# Fitting an antibody to a DUF1659 protein

An arginine sits on a target loop that leaves a β-strand, next to a greasy leucine, in a site that also takes in charged strands and a hydrophobic stretch of helix. The target is a DUF1659 domain-containing protein from Phascolarctobacterium, possibly just one domain of it.

Target sequence: MKGAENMTVSKNPTSLKLSMDVENGTNSLGAMQTKSTSVGSVRLDAEAAKCLAVTEAIGELMSHAVVNVYVTEKAELDKAE

Starting antibody Fv: VH: QVQLKESGPGLVAPSQSLSITCTVSGFSVADYEIHWVRQPPGKGLEWLGVIEPVGFTDYNSALMSRLSINRDNSKSQVFLKLNSLQTDDTAIYYCARFYDDDDDDETYWGQGTLVTVSA VL: DIQMTQSPASLSASVGETVTITCRASENAYRQLAWYQHKQGKSPQLLVYNAKRLEEGVPSRFSGSGSGTQFSLKINSLQPEDFGSYYCQHDMGEGATFGGGTKLEIK

Modelled complex:
Amino acid sequence: MKGAENMTVSKNPTSLKLSMDVENGTNSLGAMQTKSTSVGSVRLDAEAAKCLAVTEAIGELMSHAVVNVYVTEKAELDKAE
Amino acid sequence: QVQLKESGPGLVAPSQSLSITCTVSGFSVADYEIHWVRQPPGKGLEWLGVIEPVGFTDYNSALMSRLSINRDNSKSQVFLKLNSLQTDDTAIYYCARFYDDDDDDETYWGQGTLVTVSA
Amino acid sequence: DIQMTQSPASLSASVGETVTITCRASENAYRQLAWYQHKQGKSPQLLVYNAKRLEEGVPSRFSGSGSGTQFSLKINSLQPEDFGSYYCQHDMGEGATFGGGTKLEIK
């Protein structure tokens, strides 16, 4: 494989989404199950700590325990112009 | 197949409240943002507000004191309420699901419902 | 809230001409900008998303460009069906904003 040239590549975000897994009962073996739940789109400049804090606050307002919190970013990769 | 349809009162008097129902099919209203947009006659599109999958709302700041958006997930419905109507609230009102960068990249709009505010 | 300043507000052009519509954002919008076409009696139709991506089924004579605070929609070789209104839209994840619109009329 040839060595890579030094080329300028930029990463250009197009969306950032917040989601969570909440408790959703147990299976037949007694293991806790989760359900993936969309929270919403967030600003591309949102701080991770604020995203987590908001999601945990939502979980406290709902009847469902929050298990995991995710941020999903989609971004384009472009050659420099 | 994804569809949205607005149902509104048609004609409403000033100072009253407007209520419009958006009925959706082909997707769960709890999984997507649902936006409200209006167009006054001869003017441009004006974004009114959104209800997020988790149930929180955000509104156009110029209208937020008079607007509310609610939903009933079990009926697949989203509701727009605009209080203290004035004649310049006359518009075609739309509900919409904007494109989602992570899903199929399509937008879905209702056909719109005309609301006329007149004495 | 981000503000979208769209220009021109109206434009007269002939079939076969090329036109450009611009949209300026009051803060960094990254590439989170869409262009819609809106014809009388119809719902708005998405043309371009993520600043430069053409929606499926949209003719290649439409193209979008820009990032950050400056964006353009270019329509090459206008066709009779291209007359109508055009809007830029920004959606930063908590709300959305439309530009003021551009009415494109046949000369």
């Amino acid at each position: 494989m040839k060595g890579a040239e030094n080329m300028t590549v930029s990463k250009n975000p197009t969306s950032l989404k917040l989601s969570m897994d909440v408790e959703n009962g147990t299976n037949s073996l007694g293991a806790m199950q989760t359900k993936s739940t969309s929270v919403g789109s967030v600003r591309l400049d949102a701080e991770a700590a604020k995203c987590l804090a908001v999601t945990e606050a939502i979980g406290e307002l709902m009847s469902h325990a929050v298990v995991n919190v995710y941020v999903t970013e989609k971004a384009e990769l472009d050659k420099a112009e | 197949q994804v569809q949205l349809k607005e149902s509104g009162p048609g004609l409403v008097a000033p100072s009253q409240s407007l209520s419009i129902t958006c009925t959706v099919s082909g997707f769960s209203v709890a999984d997507y943002e649902i936006h409200w947009v209006r167009q006054p006659p001869g003017k441009g599109l004006e974004w009114l507000g959104v209800i997020e999958p988790v149930g929180f709302t955000d509104y156009n700041s110029a209208l937020m004191s008079r607007l509310s958006i609610n939903r009933d997930n079990s009926k697949s419905q989203v509701f727009l309420k605009l209080n203290s109507l004035q004649t310049d609230d006359t518009a075609i009102y739309y509900c919409a699901r904007f494109y989602d960068d992570d899903d199929d990249d399509e937008t879905y709009w209702g056909q719109g419902t005309l609301v006329t505010v007149s004495a | 809230d981000i503000q979208m300043t769209q220009s021109p507000a109206s434009l007269s052009a002939s079939v076969g001409e090329t036109v450009t519509i611009t949209c300026r954002a009051s803060e960094n919008a990254y590439r989170q900008l869409a262009w819609y076409q809106h014809k009388q009696g119809k719902s708005p139709q998405l043309l371009v998303y993520n600043a430069k991506r053409l929606e499926e089924g949209v003719p290649s004579r439409f193209s979008g460009s820009g990032s950050g605070t400056q964006f353009s929609l270019k329509i090459n070789s206008l066709q009779p069906e291209d007359f109508g209104s055009y809007y830029c839209q920004h959606d930063m994840g908590e709300g959305a904003t439309f530009g003021g619109g551009t009415k494109l009329e046949i000369k």

Every structure and outcome here came from calculation, and none from the bench. H: and L: mark the binder's heavy and light chains, numbered sequentially along each; residues without a prefix belong to the target. Each step was compared with the baseline, the best design up to then.

## 1. H:E33M + L:N50Y

Predicted affinity fell sharply with H:E33M + L:N50Y. In CDR-H1, H:E33 had hydrogen-bonded to the S41 backbone, while L:N50 in CDR-L2 had rested against T14. Methionine cannot readily replace that bond, and tyrosine needs more room. Either could have mattered, but the complex was too uncertain to inspect.

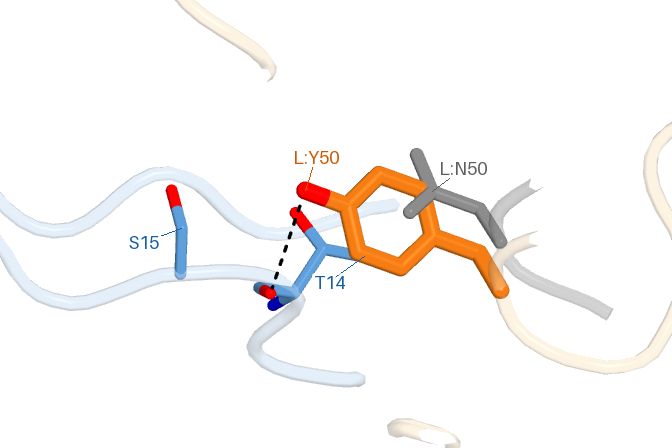
L:N50Y beside T14 and S15, with the old side chain gray, the new one orange and target residues blue. Dashes in these pictures mark polar contacts in a single prediction; a bond that most other predictions lack is treated as absent in the text.

## 2. H:V54W + H:D100Q

The calculation strongly disfavored H:V54W + H:D100Q. H:V54 in CDR-H2 had paired backbones with V39 and packed against V39 and I58; H:D100 in CDR-H3 had formed a salt bridge with K17. No reliable placement emerged, so crowding by tryptophan and loss of the charge remained only plausible causes.

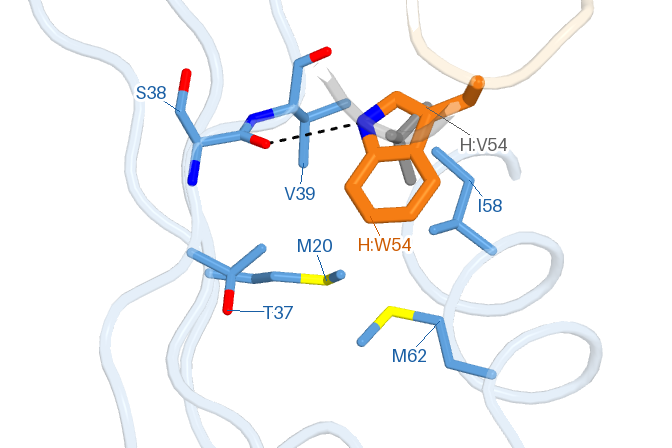
H:V54W near M20, S38, V39, I58 and M62.

## 3. H:P53I + L:Q32F

For H:P53I + L:Q32F, the predicted effect was large and negative. The CDR-H2 proline had leaned on S38, and the CDR-L1 glutamine had touched L44 while hydrogen-bonding to the T14 backbone. Isoleucine gives up proline's rigidity and phenylalanine lacks the amide, though the resulting model was too doubtful to show which counted.

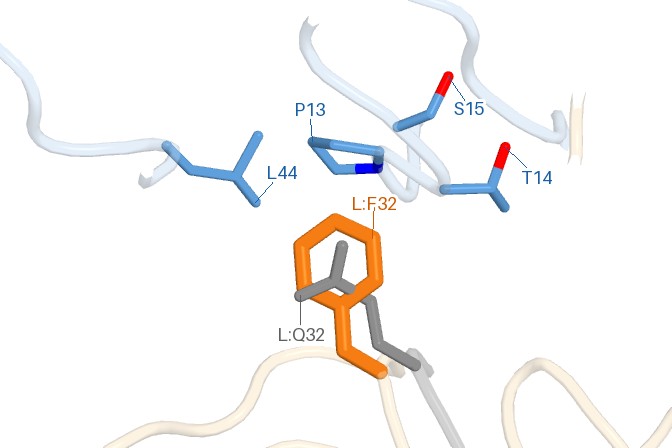
L:Q32F with P13, T14, S15 and L44.

## 4. L:E27F + L:R53Y

L:E27F + L:R53Y lowered predicted affinity. The original residues had formed salt bridges, L:E27 in CDR-L1 with R43 and L:R53 in CDR-L2 with E76. Neutral rings probably suited these charged partners poorly, although their positions could not be established.

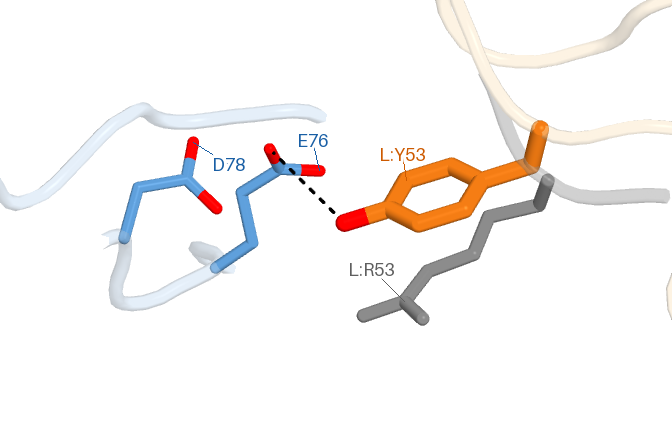
L:R53Y next to E76 and D78.

## 5. L:Y30I + L:G93S

L:Y30I + L:G93S was heavily disfavored by the calculation. The CDR-L1 tyrosine had lain against L44, while the CDR-L3 glycine had only grazed S41 and V42. Isoleucine may have covered the leucine less well, or serine may have constrained the loop. With no trustworthy structure, the starting design remained the baseline.

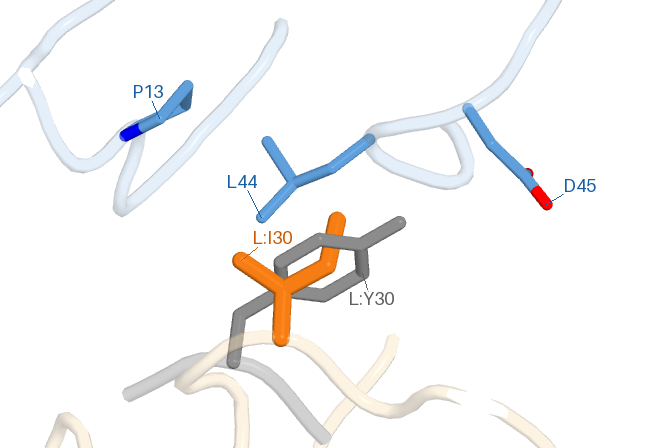
L:Y30I near P13, L44 and D45.

## 6. H:E52Q + H:D102F

Predicted affinity rose with H:E52Q + H:D102F. In CDR-H2, H:E52 had scarcely reached V39, whereas glutamine packed on G40 and hydrogen-bonded to the S41 backbone. Its amide, unlike a carboxylate, can donate hydrogen bonds as well as accept them.

In CDR-H3, H:D102 had packed only on K17, but phenylalanine spread across S15, K17, T72, E73 and K74. Lysines have long hydrocarbon stems, which can give a ring somewhere to lie even on a charged surface. Either swap could have supplied the gain, and both entered the baseline.

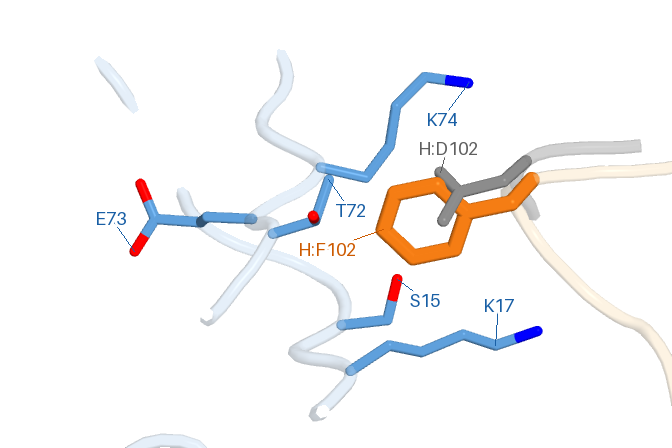
H:D102F with S15, K17, T72, E73 and K74.

## 7. H:D101W + H:F102E

The predicted effect of H:D101W + H:F102E, both in CDR-H3, was negative. H:D101 had hydrogen-bonded to T14 and S15 and, through a backbone contact, to K74. Tryptophan kept only the S15 bond, while packing on K17, T72 and K74. Glutamate at H:102 merely brushed K17. Shifting the ring along the loop apparently did not repay the lost bonds and packing.

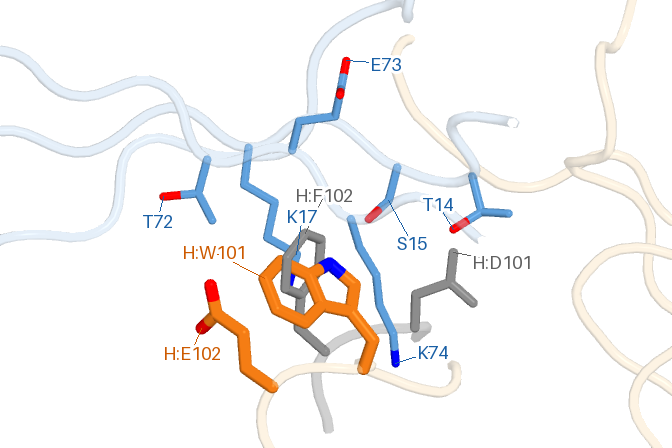
H:D101W + H:F102E among T14, S15, K17, T72, E73 and K74.

## 8. H:P53F + L:G93T

H:P53F + L:G93T reduced predicted affinity. Proline had been touching G40 in this baseline; phenylalanine covered S38, V39 and G40, and threonine met S41. H:D101 also gained a salt bridge with K74. However, H:V54 lost its backbone bond to V39 and H:F56 left I58, suggesting that CDR-H2 had been displaced.

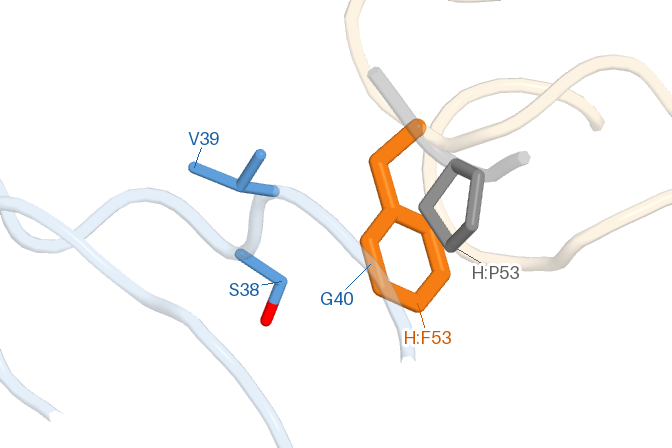
H:P53F alongside S38, V39 and G40.

## 9. H:F102W + L:G93K

The calculation disfavored H:F102W + L:G93K. Tryptophan touched the same target residues as phenylalanine, and lysine pressed on S41 and V42 where glycine had hardly reached. These contacts did not explain the decline.

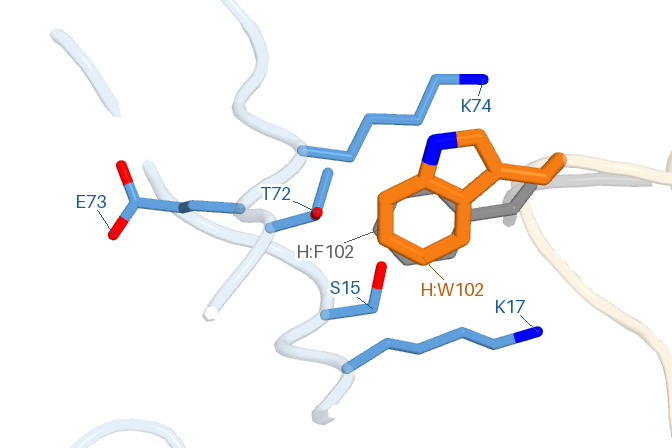
H:F102W with S15, K17, T72, E73 and K74.

## 10. H:E33H + L:Y30I

With H:E33H + L:Y30I, predicted affinity dropped steeply. The swaps replaced the glutamate bonded to S41 and the tyrosine covering L44, and no dependable complex resulted. L:Y30I had now featured in two large losses, which cast suspicion on it without isolating it.

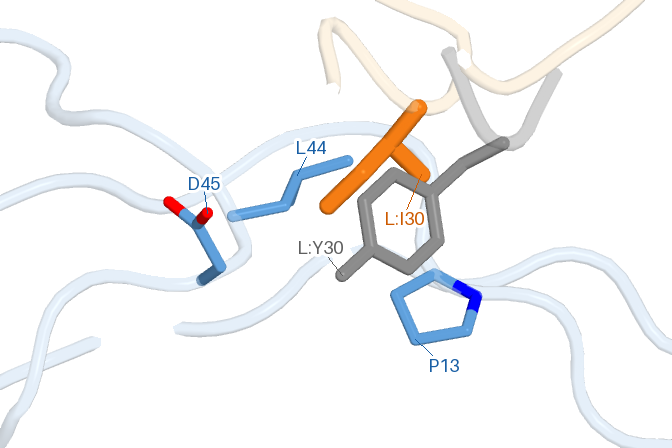
L:Y30I beside P13, L44 and D45.

## 11. H:D101A + L:G93P

H:D101A + L:G93P had a negative predicted effect. Alanine preserved the backbone bond with K74 but lost the hydrogen bonds to T14 and S15 and the packing on S15 and K74. Proline settled against S41 and V42. As in step 7, the aspartate's polar contacts looked useful, although the proline could also have carried a cost.

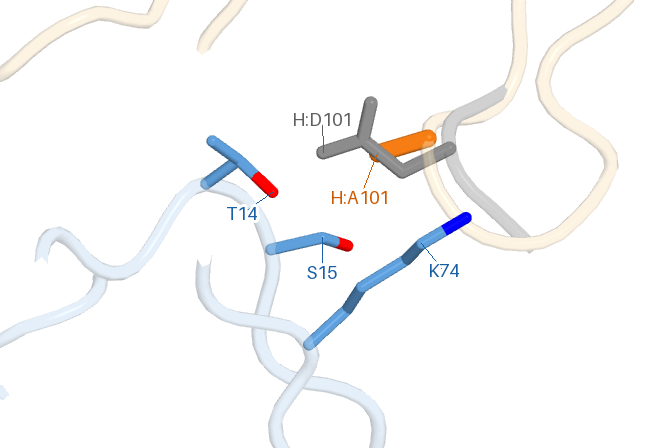
H:D101A near T14, S15 and K74.

## 12. H:E33Q + H:F56W

The calculation favored H:E33Q + H:F56W. Glutamine gave up the hydrogen bond to S41 and barely reached that residue. Tryptophan in CDR-H2 packed on I58, as phenylalanine had, and L:E94 in CDR-L3 gained a hydrogen bond to the R43 backbone.

The larger ring may have suited the hydrophobic helix, or a neutral amide may have been easier to bury. Evidently the H:E33 bond was dispensable, so its loss was an incomplete explanation for steps 1 and 10. Both swaps were carried forward.

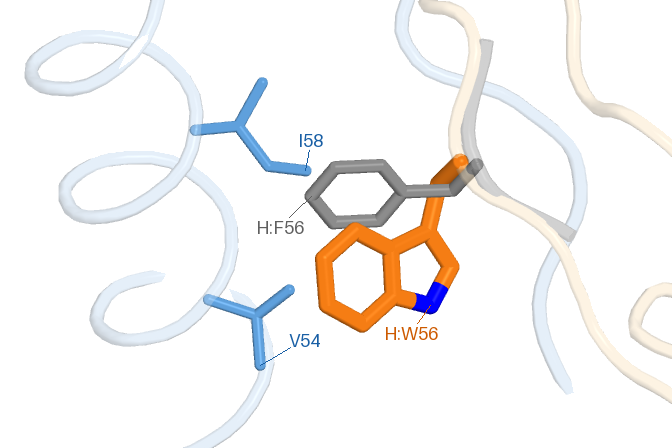
H:F56W beside the target's V54 and I58.

## 13. H:D100T + L:G93V

Predicted affinity fell a long way after H:D100T + L:G93V. Threonine lost the K17 salt bridge and found no lasting partner. Valine packed on S41, V42 and R43, but neighboring L:E94 lost its contact with V42 and its bond to R43. New packing of H:W56 on the target's V54 and H:F102 on L16 did not compensate. Together with step 2, this suggested that K17 needed its opposing charge.

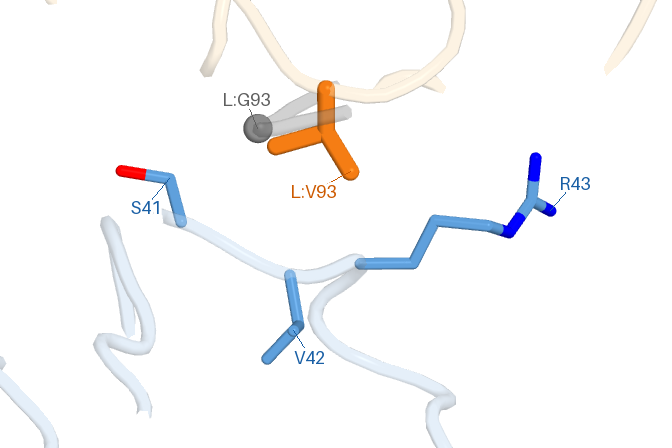
L:G93V with S41, V42 and R43.

## 14. L:R31Y + L:G93R

L:R31Y + L:G93R was disfavored by the calculation. In CDR-L1, tyrosine retained arginine's packing on N12 but lost its salt bridges with E76 and D78. The new arginine at L:93 hydrogen-bonded to S15 and the T14 backbone, while L:E94 lost its R43 bond. Leaving the acidic patch less well matched was a likely cost.

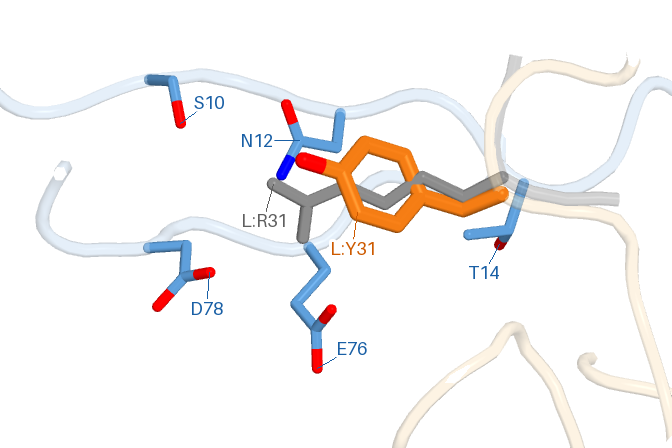
L:R31Y near S10, N12, T14, E76 and D78.

## 15. L:N50K + L:M92Y

For L:N50K + L:M92Y, the predicted effect was positive. Lysine kept asparagine's contact with T14 and added a salt bridge to E76. In CDR-L3, methionine had packed on R43 and shared a backbone bond with it, whereas tyrosine only skimmed V42 and R43. L:E94 also lost its bond to R43. The added charge pair was the likelier source of the gain, though untested alone, and both swaps joined the baseline.

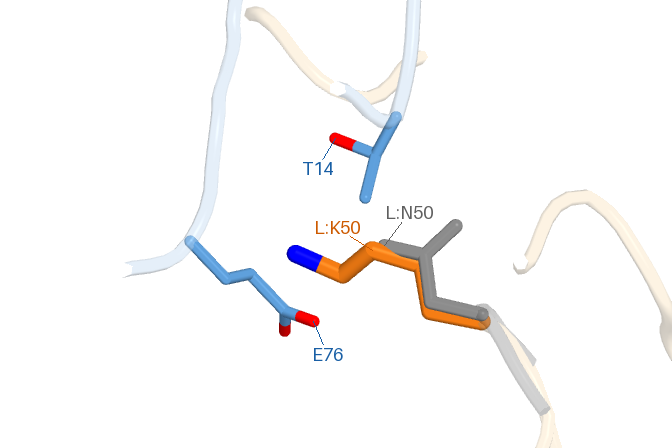
L:N50K with T14 and E76.

## 16. H:P53L + L:Y92K

H:P53L + L:Y92K brought a large fall in predicted affinity. Proline had been lying along S38, V39 and G40, but leucine touched only S38. Lysine restored the backbone bond with R43, yet L:E27 ended up near the like-charged D45. Poorer strand packing and charge repulsion may both have contributed.

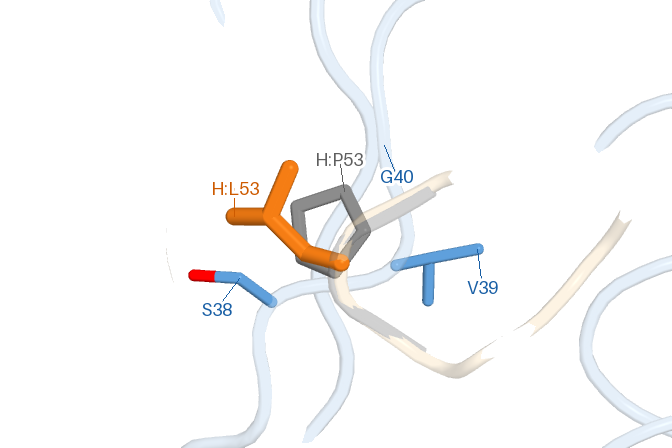
H:P53L next to S38, V39 and G40.

## What the target wants

The best design came from step 15 and carried H:E33Q + H:E52Q + H:F56W + H:D102F + L:N50K + L:M92Y. The calculation favored it strongly over the start and modelled its interface with confidence.

Final design: VH: QVQLKESGPGLVAPSQSLSITCTVSGFSVADYQIHWVRQPPGKGLEWLGVIQPVGWTDYNSALMSRLSINRDNSKSQVFLKLNSLQTDDTAIYYCARFYDDFDDDETYWGQGTLVTVSA VL: DIQMTQSPASLSASVGETVTITCRASENAYRQLAWYQHKQGKSPQLLVYKAKRLEEGVPSRFSGSGSGTQFSLKINSLQPEDFGSYYCQHDYGEGATFGGGTKLEIK

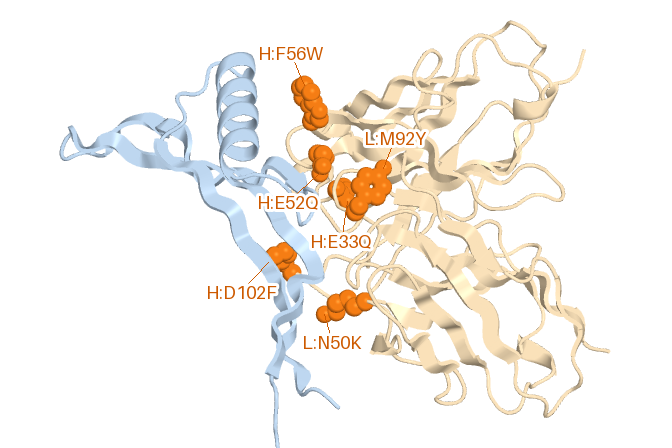
The whole final complex, with the target pale blue, the binder pale orange and side chains that differ from the start as orange spheres.

The predictions favored matching the target's charges: basic side chains at L:31, L:50, L:52 and L:53 around E76 and D78, aspartate at H:100 for K17, and glutamate at L:27 for R43. On the neighboring strands, they favored aspartate at H:101 for bonding to T14 and S15, with phenylalanine at H:102 lying across K17 and K74.

Along S38 to S41, the preferred CDR-H2 offered an amide at H:52, proline at H:53 and a compact valine at H:54, which paired with V39 and reached I58 and M62. L:Y30 and L:Q32 covered L44, with the glutamine also bonding to the T14 backbone. H:Q33, H:W56 and L:Y92 arrived in favored pairs but were not prominent in the final interface.

The predictions argued against removing salt bridges or replacing H:P53 or L:G93, even when the replacement touched more of the target. Because swaps always came in pairs, these are patterns across designs, and the effect of any single swap remained unresolved.